Target, a DUF1877 domain-containing protein from Intrasporangiaceae: MGMTVVARELDSEQLASLLADPSIANDLILDEDEDEDEDEDGSDGWLDLDKAWHGVHFLLTGAAWGTDNPLGGAVLGGREVGEDDGYGPPRLLEPDLVREVAEALGVVTDAELRARFDPEEMQRLDIYPQIWEESDILDEYLLPNVQQLRAFYVRAAAHDAAVLIVVQ

Starting nanobody (VHH), numbered sequentially along the chain: QVQLQESGGGLVQAGGSLRLSCAASGIIFEFVNVAWYRQTPGKQRERIAIITDGERIFYVDSVKGRFTISRDDAKNTMYLQMNSLIPEDTAVYYCNLLRITLSGPTDFWGRGTQVTVSS

Computed backbone of the complex, before any changes:
Amino acid sequence: MGMTVVARELDSEQLASLLADPSIANDLILDEDEDEDEDEDGSDGWLDLDKAWHGVHFLLTGAAWGTDNPLGGAVLGGREVGEDDGYGPPRLLEPDLVREVAEALGVVTDAELRARFDPEEMQRLDIYPQIWEESDILDEYLLPNVQQLRAFYVRAAAHDAAVLIVVQ
Amino acid sequence: QVQLQESGGGLVQAGGSLRLSCAASGIIFEFVNVAWYRQTPGKQRERIAIITDGERIFYVDSVKGRFTISRDDAKNTMYLQMNSLIPEDTAVYYCNLLRITLSGPTDFWGRGTQVTVSS
Repeated sequence: MGMTVVARELDSEQLASLLADPSIANDLILDEDEDEDEDEDGSDGWLDLDKAWHGVHFLLTGAAWGTDNPLGGAVLGGREVGEDDGYGPPRLLEPDLVREVAEALGVVTDAELRARFDPEEMQRLDIYPQIWEESDILDEYLLPNVQQLRAFYVRAAAHDAAVLIVVQ
Repeated sequence: QVQLQESGGGLVQAGGSLRLSCAASGIIFEFVNVAWYRQTPGKQRERIAIITDGERIFYVDSVKGRFTISRDDAKNTMYLQMNSLIPEDTAVYYCNLLRITLSGPTDFWGRGTQVTVSS
């Protein structure tokens, strides 16, 4: 058990429904998997960052928290919508912010991400879930999740979609 | 509103044991990290034990092998079993809950319980 972050694209109709009734936010996350033939790698309208979300945020921004720039918005951005089921309410990024995030992710290099990886600092900052000193964690866990995050936002921006982020 | 209450402190001779408890209300225990801190006069609080979400446990070196942190989510209670106590363990002990959301961390603190270890 632990905090897993998932995200999905919302088309304009789904976004309108959410804005009219924010209580459906968690239902929208669940309903995507039932209604569509998604690619099993999770790359079409759906993202599962597992427990990597906080480490990914640190790699993108160099900080534990904060949304000062579009990179900080990729995982921790948006505004709260709907009900708090224990890990906080879902968060919504509207299409303009999604495009800004996608553009920022598009120019970040693996070299920059590797340069920010600092397991001692991540442990000192209590980056969830404090696994960052384990062997191969950067190459086998963190960087693949950054790549999936980037691909997700690039597709969401191309679709003019909103993004809904939920902690499970 | 979240409230935390420590119990189980007191005076104990060196070599002895104590079990501290911390009961919580107003929060669902399964959604938080739990920790014990201690503080001696004139010093900052020191985190001595933590259970993170997903069951990882960390201790500072000065208590490893002597102290055991645990939690009982059904009772909204956490514990610190303190064995082989030494006078240097004398401090006020605080329980801490850390709730993490995507908006950031929020700490909740107990009032503290005094542990005094005599020689």

The binder's CDR3 sets L102 among target W53, L76, R91 and V167, with I100 against target M3 and W65. CDR1 and CDR3 meet the target's D84–G88 loop, while CDR2 reaches its N-terminus and the loop from Y128 to E134. All structures and binding effects here are predictions from modelled interfaces, not measurements.

## Mutant 1: F58K

F58, in CDR2, only grazes target Q130. With lysine there, predicted binding is essentially unchanged. K58 brushes target Q123 and Q130, suggesting a peripheral position. The starting design remains the running best.

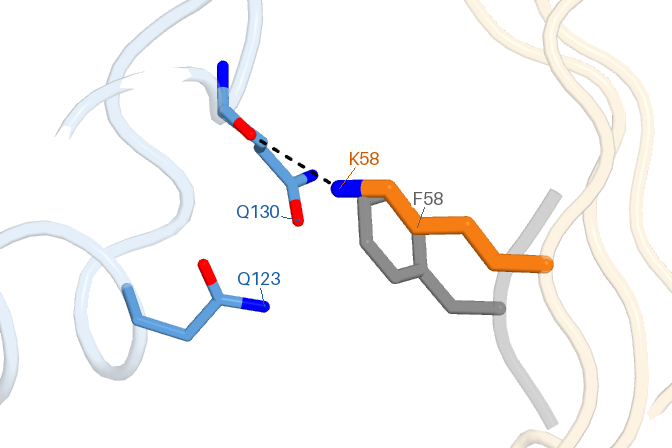
F58K near target Q123 and Q130, with the old side chain gray, the new one orange and target residues blue. Throughout, dashed lines are the polar contacts of just the one model drawn; a bond that most other predictions lack is treated as absent in the text.

## Mutant 2: D53G

CDR2's D53 rests against target G2 and Y128, hydrogen bonding to Y128 and the M3 backbone. The glycine mutant is a poorer predicted binder and is dropped. Only faint contacts remain here, so the lost hydrogen bonds may matter in this background.

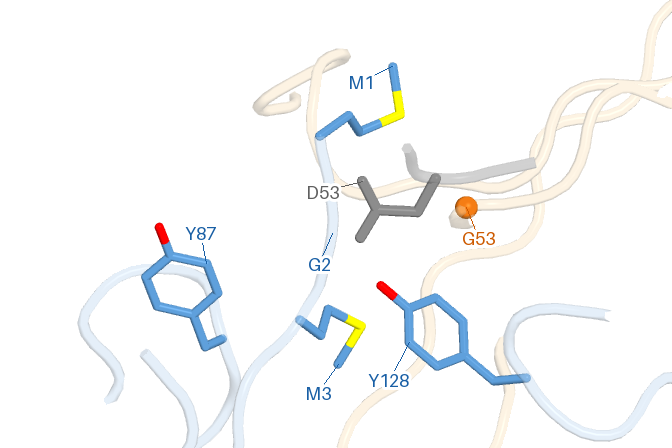
D53G with target M1, G2, M3, Y87 and Y128.

## Mutant 3: T101R

In CDR3, T101 lies against target Y87 and G88. Arginine improves predicted binding, giving a new running best. R101 keeps the Y87 contact and hydrogen bonds to the target's G86 backbone, although binder R99 loses its salt bridge to target D84. Contacts shift elsewhere too, so the gain may not come from the arginine's own interactions.

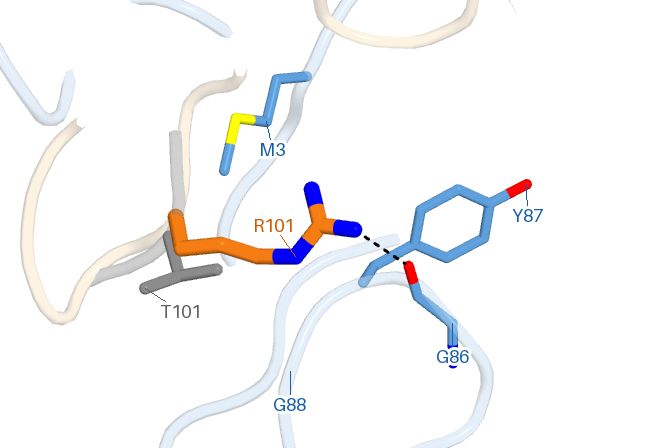
T101R beside target M3, G86, Y87 and G88.

## Mutant 4: N33E

N33, in CDR1, makes only glancing contact with target Q130. This mutant is a better predicted binder, and the change is kept alongside T101R. E33 reaches target Y128, while binder D53 gains a salt bridge to target K51 and contact with P129. The benefit could be partly indirect, through how CDR2 settles.

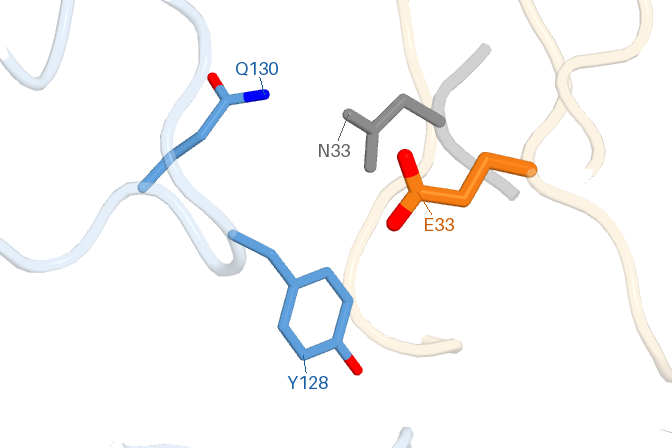
N33E with target Y128 and Q130.

## Mutant 5: D53E

D53 now touches target K51, Y128 and P129, with a salt bridge to K51 and a hydrogen bond to Y128. Predicted binding is sharply reduced by glutamate, so aspartate stays. E53 trades those bonds for hydrogen bonds to target Y87 and the G2 backbone. The charge is the same, so the extra length probably fits poorly.

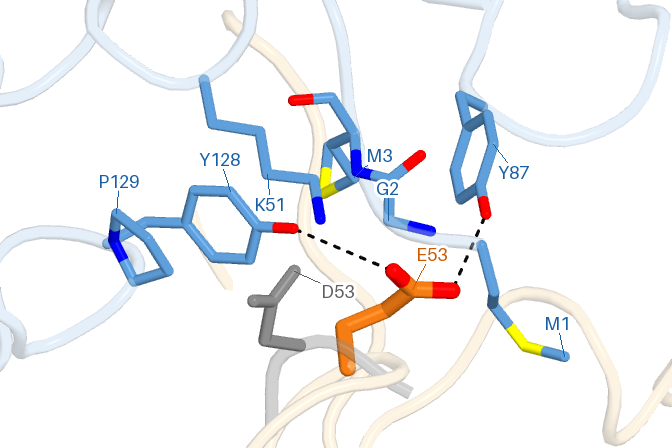
D53E among target M1, G2, M3, K51, Y87, Y128 and P129.

## Mutant 6: S103W

In the running best, CDR3's S103 lightly touches target E80 and R91. Tryptophan makes a far poorer predicted binder and is discarded. The mutant cannot be placed reliably on the target, plausibly because the large ring has too little room.

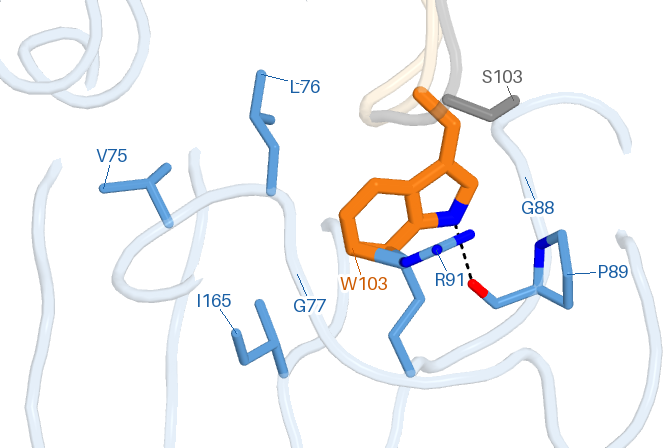
S103W with target V75, L76, G77, G88, P89, R91 and I165.

## Mutant 7: D53G

Glycine again replaces D53, which this time is bonded to target K51 and Y128. Predicted binding holds about level, and the running best stands. G53 makes only faint contacts, but binder T52 gains contact with target Q130, and binder I100 with target W65. These may compensate, though the contacts don't clearly explain the difference from mutant 2.

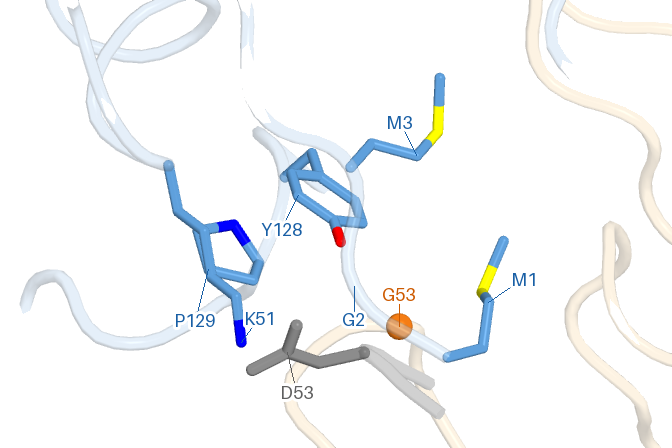
D53G with target M1, G2, M3, K51, Y128 and P129.

## Mutant 8: F58V

Binder F58 still just skims target Q130. Valine leaves predicted binding much the same and is not kept. V58 has no consistent target contact, which, as with lysine, suggests the ring contributes little.

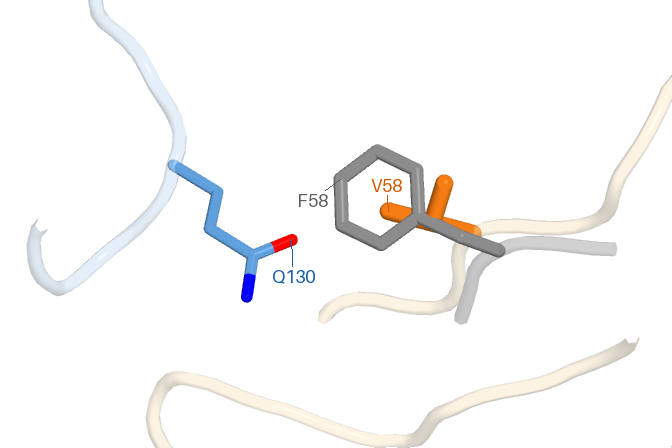
F58V near target Q130.

## Mutant 9: F31T

CDR1's F31 leans on target G86 and Y87. The threonine mutant is neither a better nor a poorer predicted binder, so F31 stays. T31 still meets Y87, and a smaller side chain apparently suffices.

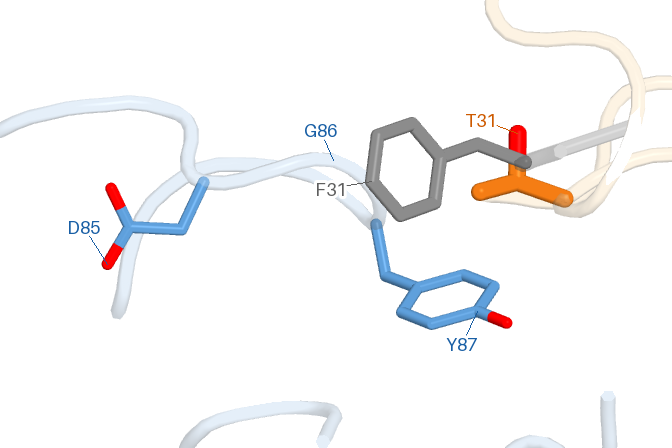
F31T beside target D85, G86 and Y87.

## Mutant 10: L102M

CDR3's L102 nestles among target W53, L76, R91 and V167. Predicted binding is about unchanged with methionine, and leucine is retained. M102 loses target W53 but adds V5, V75 and I165. This largely nonpolar pocket seems to accept either hydrophobic shape.

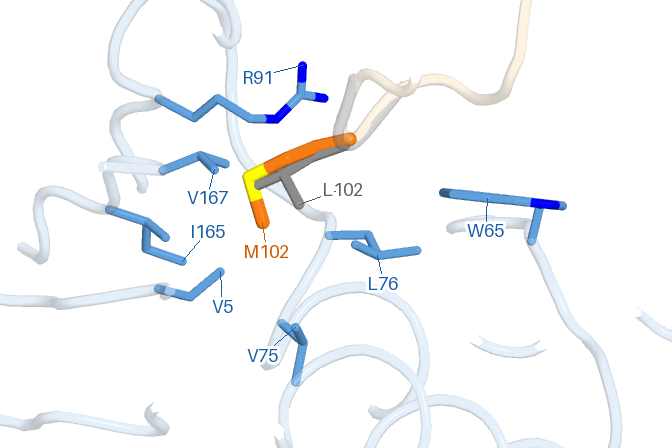
L102M among target V5, W65, V75, L76, R91, I165 and V167.

## Mutant 11: L102D

Aspartate replaces the same leucine, next to target W53, L76, R91 and V167. Predicted binding is greatly reduced, and the change is dropped. No dependable bound arrangement emerges. Burying a carboxylate among nonpolar side chains is probably too costly, even with target R91 nearby.

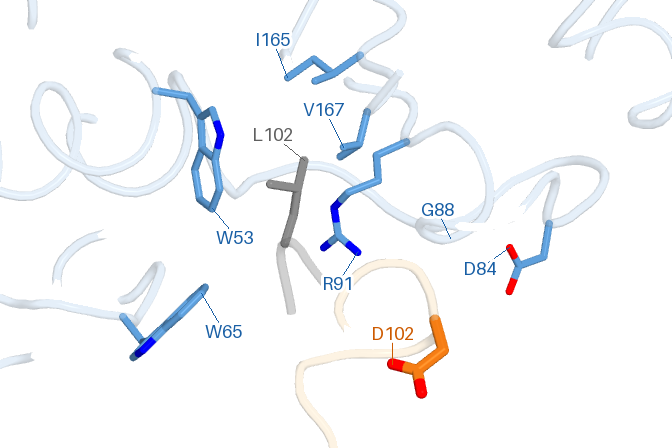
L102D laid onto the earlier design's pose, with target W53, W65, D84, G88, R91, I165 and V167.

## Mutant 12: T52I

T52, in CDR2, loosely contacts target Y128, P129 and Q130. Isoleucine gives a better predicted binder and joins N33E/T101R in the running best. I52 fits against P129 and Q130, and binder I100 gains contact with target W65. The larger nonpolar side chain likely fills space that threonine leaves open, even though binder E33 loses its contact with target Y128.

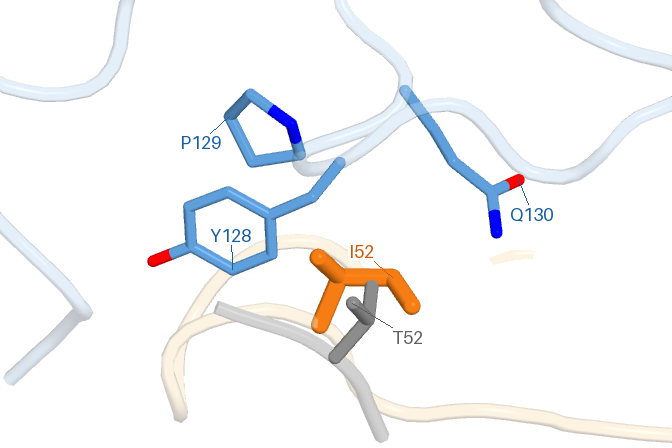
T52I beside target Y128, P129 and Q130.

## Mutant 13: R56G

CDR2's R56 lies along target I131 and forms a salt bridge with E134. Glycine reduces predicted binding, so arginine stays. G56 makes no lasting contact, and neighboring bonds rearrange, with binder E55 taking over the target K51 salt bridge from binder D53. Both the lost E134 pairing and a more flexible loop could contribute.

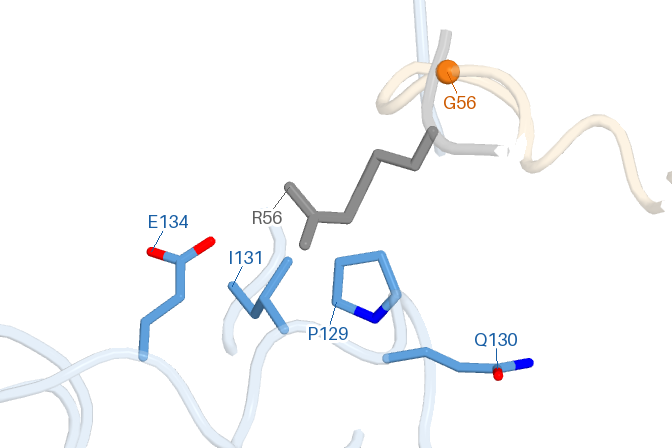
R56G with target P129, Q130, I131 and E134.

## Mutant 14: R101L

Binder R101 now pairs with target D84, hydrogen bonds to the G86 backbone and covers Y87 and G88. With leucine, predicted binding hardly moves, and R101 is retained. L101 keeps only the Y87 contact, but binder R99 takes over the bonds to D84 and G86, probably making up the loss.

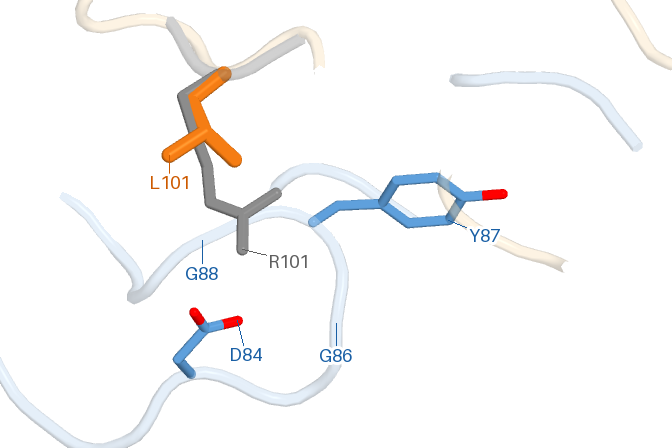
R101L beside target D84, G86, Y87 and G88.

## Mutant 15: R101T

This change restores the original threonine in place of R101, which spans target D84 and G86–G88. The result is a comparable predicted binder, and the running best is unaltered. T101 contacts target Y87 and G88, binder R99 again bonds to D84 and G86, and binder S103 hydrogen bonds to target E80. The advantage in mutant 3 thus appears to depend on the background.

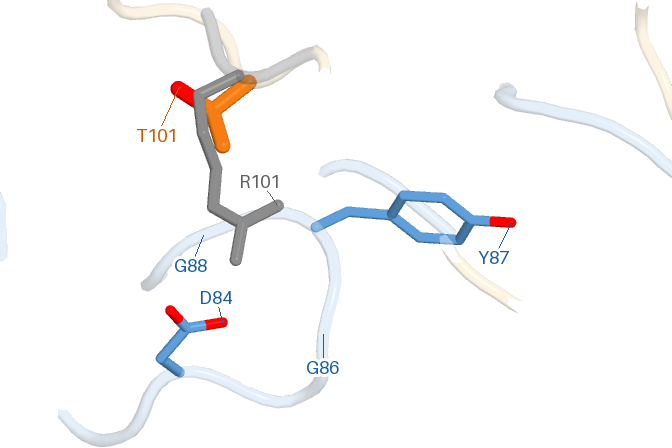
R101T beside target D84, G86, Y87 and G88.

## Mutant 16: G104R

G104, in CDR3, just brushes target W65. Predicted binding is much reduced with arginine, which is not kept. R104 finds no steady partner, so the contacts don't explain the size of the loss. The loop may need glycine's small size or backbone freedom.

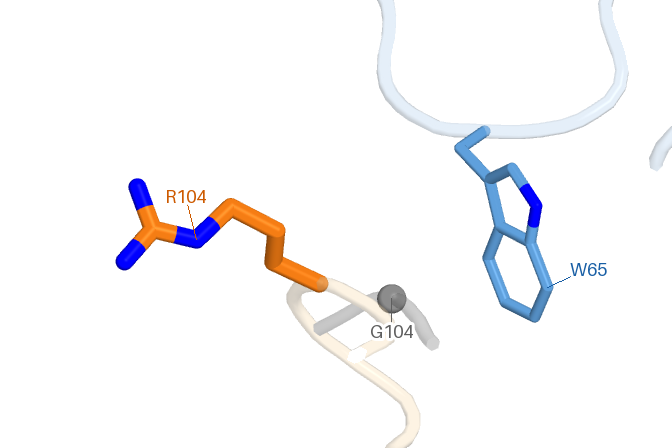
G104R near target W65.

## Mutant 17: S103T

Binder S103 sits in light contact with target E80 and R91. Threonine makes no real difference to predicted binding, and serine stays. T103 grazes the same residues plus target W65, suggesting room for an extra methyl group but little reward for it.

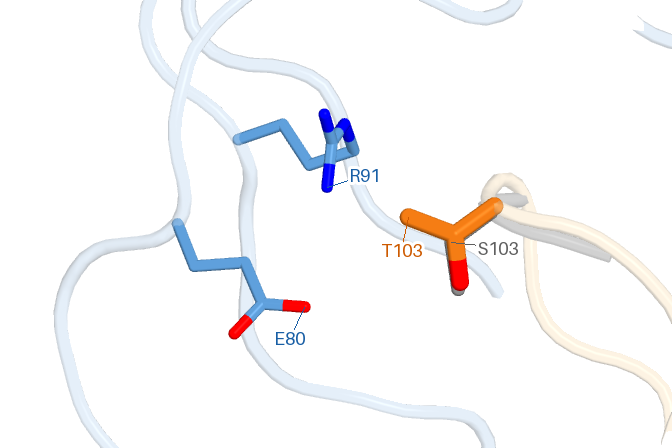
S103T near target E80 and R91.

## The design and its target

The best design overall is mutant 12, carrying N33E/T52I/T101R. It is a far better predicted binder than the start, with a confidently modelled interface that also pairs framework R47 with target D126.

Final sequence: QVQLQESGGGLVQAGGSLRLSCAASGIIFEFVEVAWYRQTPGKQRERIAIIIDGERIFYVDSVKGRFTISRDDAKNTMYLQMNSLIPEDTAVYYCNLLRIRLSGPTDFWGRGTQVTVSS

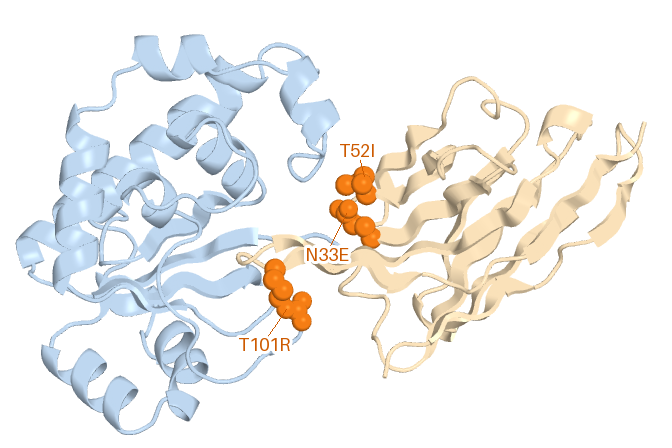
The final complex, with the target pale blue, the binder pale orange and side chains that differ from the start as orange spheres.

In CDR3, the predictions favor leucine or methionine at 102 for the target pocket around L76, R91 and V167, followed by serine or threonine at 103 and glycine at 104. Binder I100 and P105 add nonpolar contact with target W65, though neither is varied. The target's D84–G88 loop seems to want an arginine partner, which either binder position 99 or 101 can supply.

Along the target's Y128–E134 loop, the predictions favor glutamate at binder position 33, isoleucine at 52 against target P129 and Q130, and arginine at 56 facing target E134. Aspartate is the safest residue tried at binder position 53, since glycine is tolerated in only one of two backgrounds. Positions 31 and 58 accept the substitutions tried.

The changes to avoid, by these predictions, are L102D, S103W, G104R and D53E, and to a lesser degree R56G.